Client: The target is the PhnB protein from Polyangia, possibly just one domain of it: MRFMMMMMSTEPSESDLPPDPKLGAAIGKFTVEMMKAGVVLMTGGLGPSSMATRIHLEGGVTSAVDGPFPESKELASGFAIIQVKSKEEALEYGRRFMAVHKEALGPSYQGVLEIRPLVGPEDLHR

My starting design is a 66-residue minibinder: FRGLSEAEYIQEKAEATKEILEKDSGEPISDADFEIIERVLRRIISGGEPYEPADIYLSILEELAR

Co-folded model of the target and the binder:
């Protein structure tokens, strides 16, 4: 089973500042462990919305709108595509990932990790 | 990260990486290995390019294994 995991930014800390050094190191280790387990198909960080462009289609016409998007409430800051045996396994990886944030940033940290199944009859199309 | 110079950021990340590795192995990280961690981090971070935490961690592991 394949899932998209997306780390959502809901606050002005959605910026191009480098991550907390302790958090960054811990995420690196956790992600490498997932890779060694063969769970990660793809992973990456996303630049802040100041680096983003949206293409709007309205009335048959496209237009480009450059960020930042300060009014947007949920912007993805990073992602992973994972392959696991069940939804329960995906949720367990998600809980462990958020525990890394709690340990590095403290109990007042608030964040949202979204876990969504990839949709398709054959997720491994070649 | 707010309020840190590049040198301070590198040092704090090197210390965090050392602690993670010591916890995993149960063995202290030598001074020579700590210098390797710092050197890799300085090269990557001072290079000014976007980088992923996993790629940094893998680069450190590769240099330590040499």

How does it sit?

Consultant: Every structure, gain, loss and unchanged result here is a computational estimate rather than a measurement. The binder lies along a target helix running from Pro21 to Lys36. From the binder's first helix, Tyr9, Glu12 and Lys13 gather around the target's Pro21, Ala16 meets Lys22, and Ile20 covers Ala25, Ala26 and Lys29. The binder's Asp24 forms a salt bridge with Lys29, though it is also near the target's like-charged Glu33.

From the binder's third helix, Pro53, Ala54, Tyr57 and Leu58 cover the target between Ile27 and Met35. At the edges, the binder's Phe1 lies along a target loop, and its Glu52 reaches a strand.

Client: What happens if I mutate the binder's Ala54 to His?

Consultant: Ala54 rests against the target's Thr31 and Met35. The mutation is predicted to be neutral. Histidine keeps both partners, so its ring seems to fit without adding much. The starting sequence remains the working design.

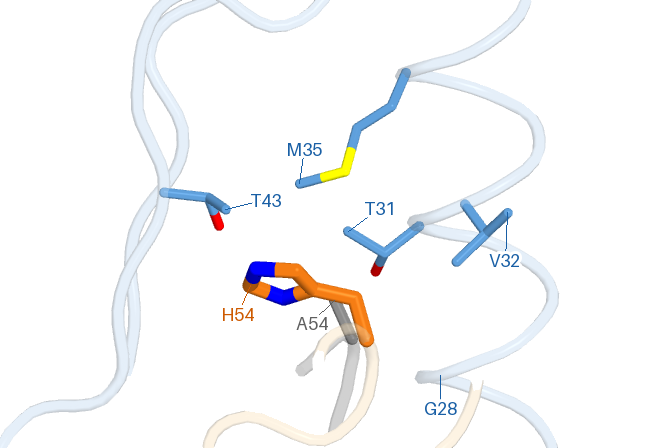
Ala54 to His near the target's Thr31 and Met35, with the old side chain gray, the new one orange and target residues blue. Each close-up shows one of several predicted models, with close polar atoms joined by dashes; a bond that most other predictions lack is treated as absent in the text.

Client: And Leu61 to Tyr?

Consultant: Leu61 only grazes the target's Lys36. Predicted affinity decreases sharply, and the variant cannot be placed reliably on the target. The larger ring may crowd the interface or disturb the binder's own packing, but that is conjecture. Leucine stays.

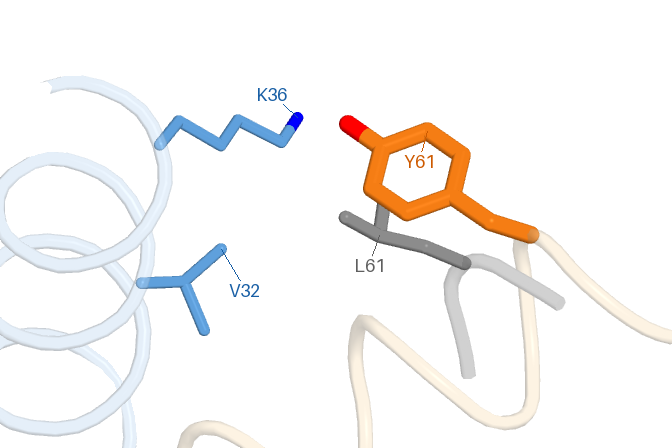
Leu61 to Tyr near the target's Val32 and Lys36, with the variant laid onto the earlier design's pose.

Client: How about Tyr9 to Met together with Ala54 to Trp?

Consultant: Tyr9 lies against the target's Pro18 and Pro21 and hydrogen-bonds to the backbone of Pro19, while Ala54 meets Thr31 and Met35. The pair underperforms badly in silico, with no dependable binding arrangement, and is dropped. Methionine lacks tyrosine's ring and hydroxyl, and tryptophan is far bulkier than alanine, so either could be responsible.

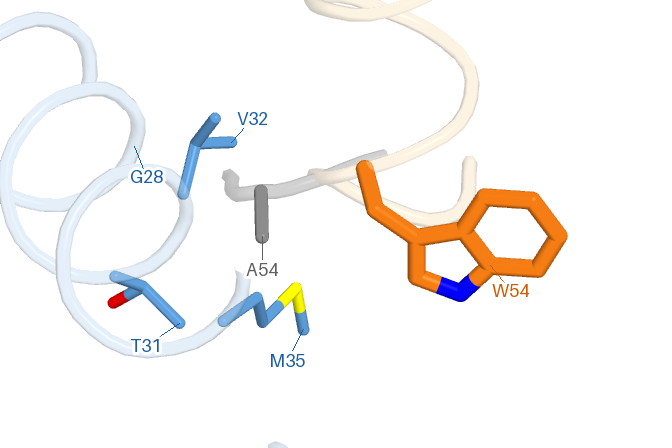
Ala54 to Trp near the target's Thr31 and Met35, with the variant laid onto the earlier design's pose.

Client: What about Ala54 to Tyr alone?

Consultant: This replaces the methyl group facing the target's Thr31 and Met35. It is predicted to be strongly deleterious, and again the placement is uncertain. Since histidine fits, I infer a size limit that tyrosine exceeds, and tryptophan probably does too. We keep the starting sequence.

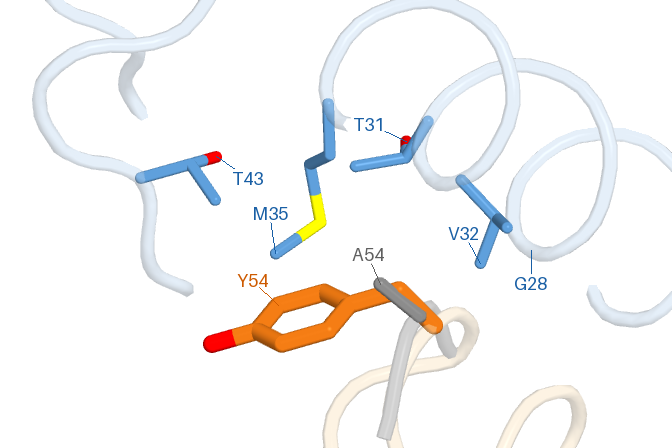
Ala54 to Tyr beside the target's Thr31, Val32 and Met35.

Client: What does Gly3 to Arg do?

Consultant: Gly3, in the binder's opening loop, has no lasting contact with the target. Predicted affinity increases, and this becomes the working design. Arg3 lies against the target's Leu17, probably using the hydrocarbon part of its long side chain. The binder's Leu4 also takes over from Phe1 at the target's Pro21, so a resettled loop may contribute.

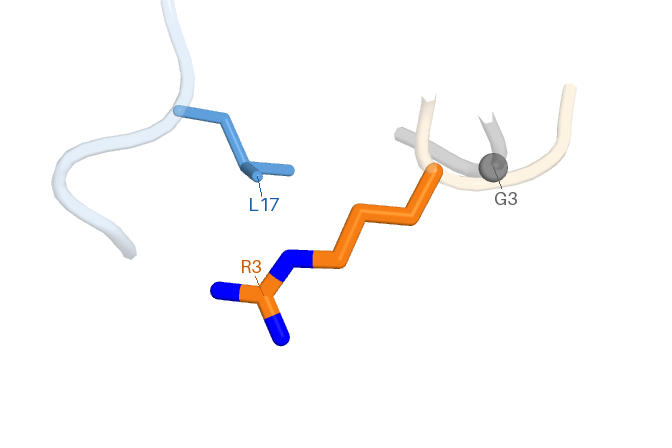
Gly3 to Arg beside the target's Leu17.

Client: And Lys13 to Tyr, in the first helix?

Consultant: Lys13 touches the target's Pro21 and Ala25. The variant outperforms the working design in silico and replaces it. Tyr13 keeps both partners, adds Gly24 and hydrogen-bonds to that glycine's backbone. Glycine and alanine leave a helix surface shallow and its backbone accessible, which likely suits a flat ring tipped with a hydroxyl. Elsewhere, the binder's Pro53 gains contact with Gly24, while its Asp24 loses packing against Lys29 but keeps the salt bridge.

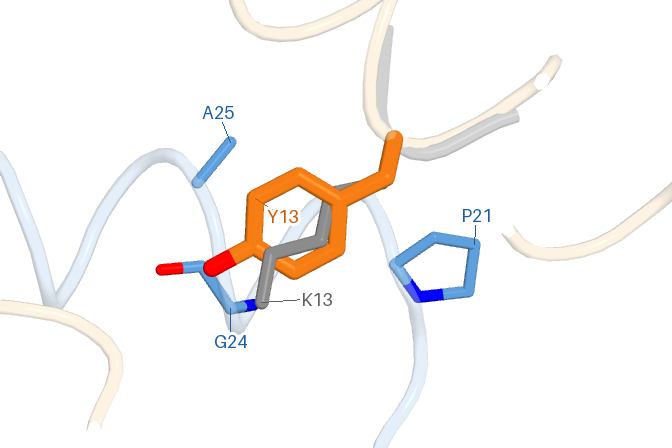
Lys13 to Tyr beside the target's Pro21, Gly24 and Ala25.

Client: Suppose I combine Phe1 to Tyr with Glu12 to Asp?

Consultant: At this stage Phe1 rests on the target's Leu17, and Glu12 on Pro21. Predicted affinity is essentially unchanged. Tyr1 only brushes Leu17, while Asp12 still reaches Pro21. Both are conservative substitutions, which may explain the tolerance, and neither is carried forward.

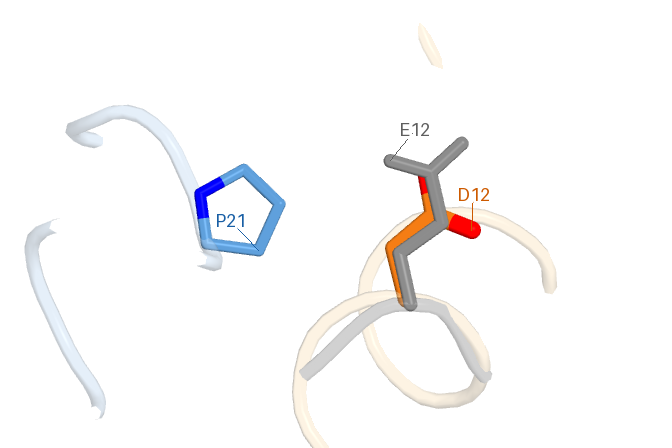
Glu12 to Asp beside the target's Pro21.

Client: What if I reverse that charge, with Glu12 to Arg?

Consultant: Glu12's partner is the target's uncharged Pro21. The reversal is predicted to be neutral. Arginine keeps that contact, suggesting that charge matters little here. Glutamate stays.

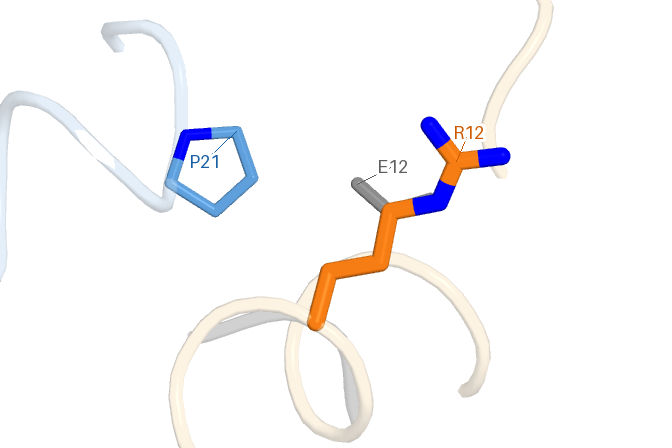
Glu12 to Arg beside the target's Pro21.

Client: How does Leu58 to Ala fare?

Consultant: Leu58 sits against the target's Val32. The variant performs on a par with the working design in silico and is not adopted. Alanine hardly reaches Val32, so leucine's hydrophobic contact apparently brings little net benefit.

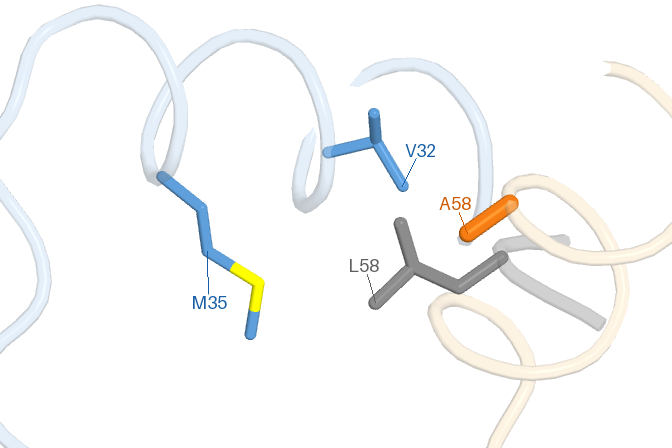
Leu58 to Ala near the target's Val32 and Met35.

Client: And Glu52 to Leu?

Consultant: Glu52, in a binder loop, touches the target's Gly44 and hydrogen-bonds to the backbone of Gly45. Predicted affinity holds about level. Leucine loses the bond and only skims Thr43 and Gly45. The bond therefore looks dispensable, perhaps because water competes for it at this edge. The working design keeps Glu52.

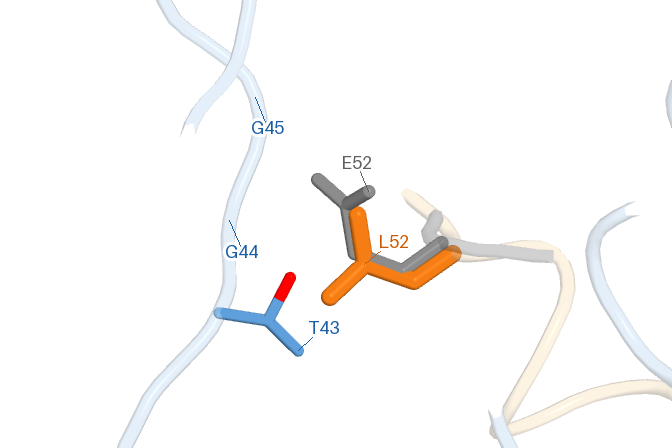
Glu52 to Leu near the target's Thr43, Gly44 and Gly45.

Client: What about Tyr13 to Glu with Lys23 to Glu?

Consultant: Tyr13 covers the target's Pro21, Gly24 and Ala25 and bonds to the Gly24 backbone, whereas Lys23 has no stable target partner. The combination is predicted to be highly deleterious and is discarded. Glu13 retains only Pro21, Glu23 stays off the target, and the binder's Pro53 loses Gly24. Losing the tyrosine is the likelier cause, although the two mutations are not separated.

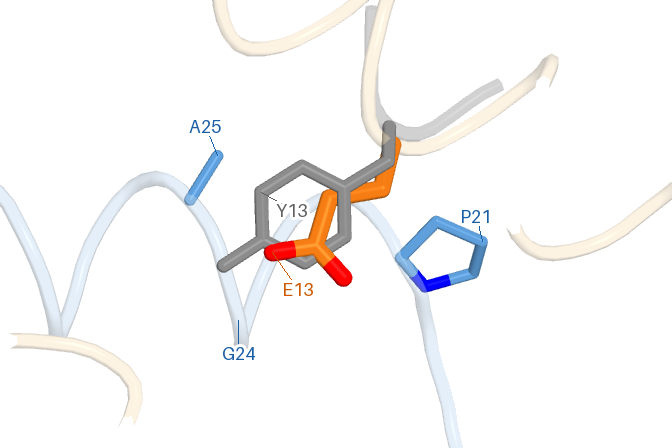
Tyr13 to Glu near the target's Pro21, Gly24 and Ala25.

Client: Does Leu4 to Trp change anything?

Consultant: Leu4 leans on the target's Pro21. The effect is predicted to be neutral. Tryptophan touches Asp20 as well as Pro21, so the loop seems to have room, but the added contact brings no evident gain. Leucine remains.

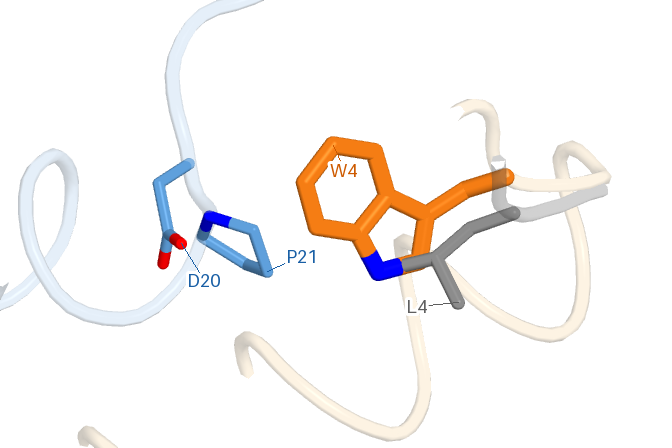
Leu4 to Trp beside the target's Asp20 and Pro21.

Client: What of Pro53 to Glu plus Tyr57 to Trp?

Consultant: Pro53 meets the target's Gly24 and Ile27, and Tyr57 spans Gly28, Lys29 and Val32. In silico, the pair matches the working design and is not kept. Glu53 loses Ile27, Trp57 preserves the tyrosine's partners, and the binder's Asp24 is no longer close to the target's Glu33. Either ring can plausibly lie over the opening at Gly28, though small gains and losses might be cancelling.

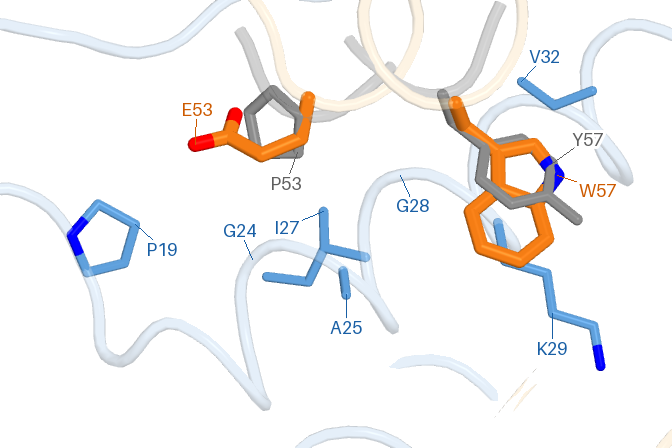
Pro53 to Glu and Tyr57 to Trp near the target's Gly24, Ile27, Gly28, Lys29 and Val32.

Client: And Ala54 to Ser?

Consultant: Ala54 still faces the target's Thr31 and Met35. Predicted affinity stays much the same. Serine holds both contacts, consistent with a site that accepts modest side chains even when polar. The working design is unchanged.

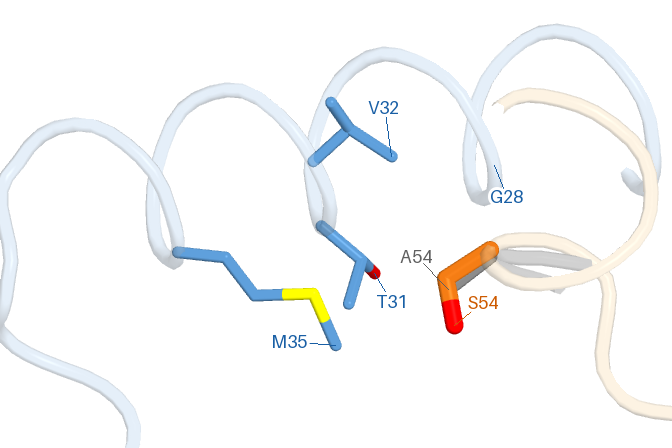
Ala54 to Ser beside the target's Thr31 and Met35.

Client: What if Ala54 to His and Leu58 to Ala go in together?

Consultant: Ala54 touches the target's Thr31 and Met35, and Leu58, one helical turn along, touches Val32. The combination is predicted to be beneficial and becomes the working design. His54 keeps both partners, while Ala58 has only a faint contact with Val32. Each was neutral alone, although histidine was assessed on the starting sequence. Trimming residue 58 may give the ring room to settle, but the contacts themselves do not explain the gain.

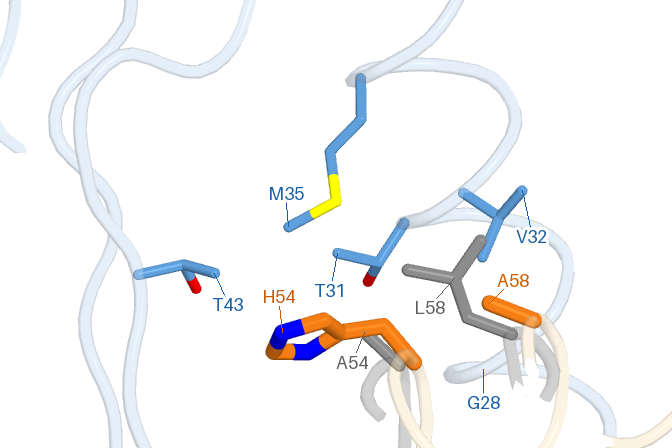
Ala54 to His and Leu58 to Ala near the target's Thr31, Val32 and Met35.

Client: How about Pro53 to Asp?

Consultant: Pro53 begins the third helix, against the target's Gly24 and Ile27. This is predicted to be neutral. Aspartate keeps Gly24 and gives up Ile27, as glutamate did, suggesting that the Ile27 contact is not essential. Proline stays.

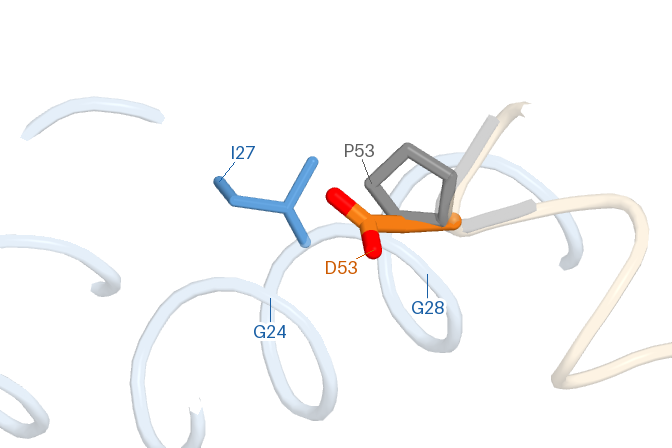
Pro53 to Asp near the target's Gly24 and Ile27.

Client: And Glu52 to Arg?

Consultant: Glu52 still touches the target's Gly44 and bonds to the Gly45 backbone. The variant underperforms in silico and is set aside. Arginine only grazes Thr43, while the binder's Phe1 picks up the target's Pro12. Leucine lost the same hydrogen bond without penalty, so I suspect arginine's length or positive charge.

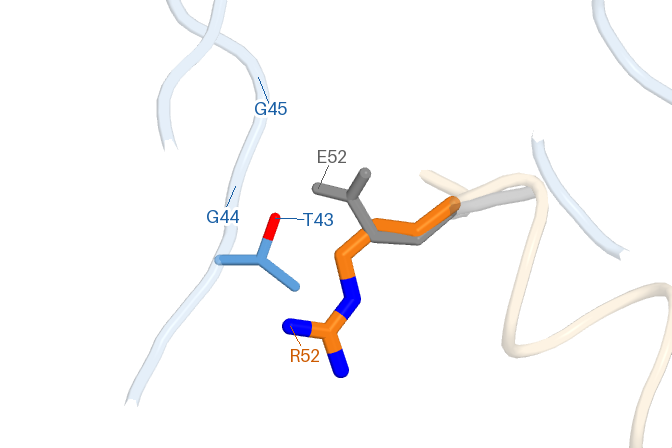
Glu52 to Arg near the target's Thr43, Gly44 and Gly45.

Client: Which design comes out best overall?

Consultant: The one carrying Gly3 to Arg, Lys13 to Tyr, Ala54 to His and Leu58 to Ala. It far outperforms the start in silico, and its interface is modelled with confidence. Its sequence is: FRRLSEAEYIQEYAEATKEILEKDSGEPISDADFEIIERVLRRIISGGEPYEPHDIYASILEELAR

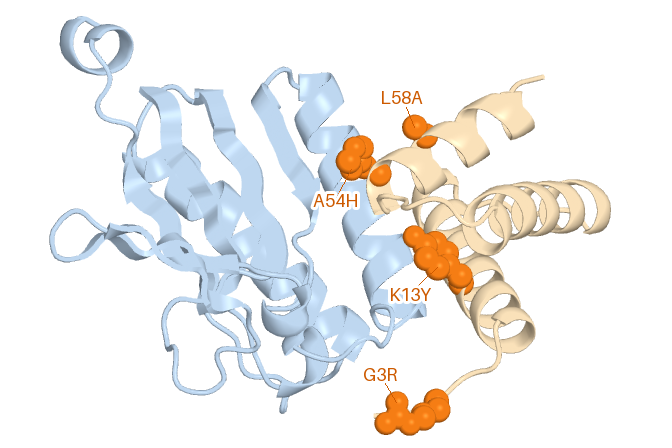
The final complex, with the target pale blue, the binder pale orange and side chains that differ from the start as orange spheres.

Client: So what does this target want from a binder?

Consultant: The predictions favor flat rings over the target helix's prolines, glycines and alanines, with hydrogen bonds to exposed backbone. On the binder, that means tyrosine at 13, over Pro21, Gly24 and Ala25, and an aromatic at 57, over Gly28. Tyr9, Ala16, Ile20 and the Asp24 salt bridge also persist in the modelled interface, though none is tested alone.

They also favor arginine at binder position 3, reaching the target's Leu17, and histidine at 54, against Thr31 and Met35, paired with alanine at 58. Positions 4, 12 and 53 appear more permissive. They disfavor tyrosine at 54 or 61, arginine at 52 and, judging only from paired mutations, tryptophan at 54 and glutamate at 13.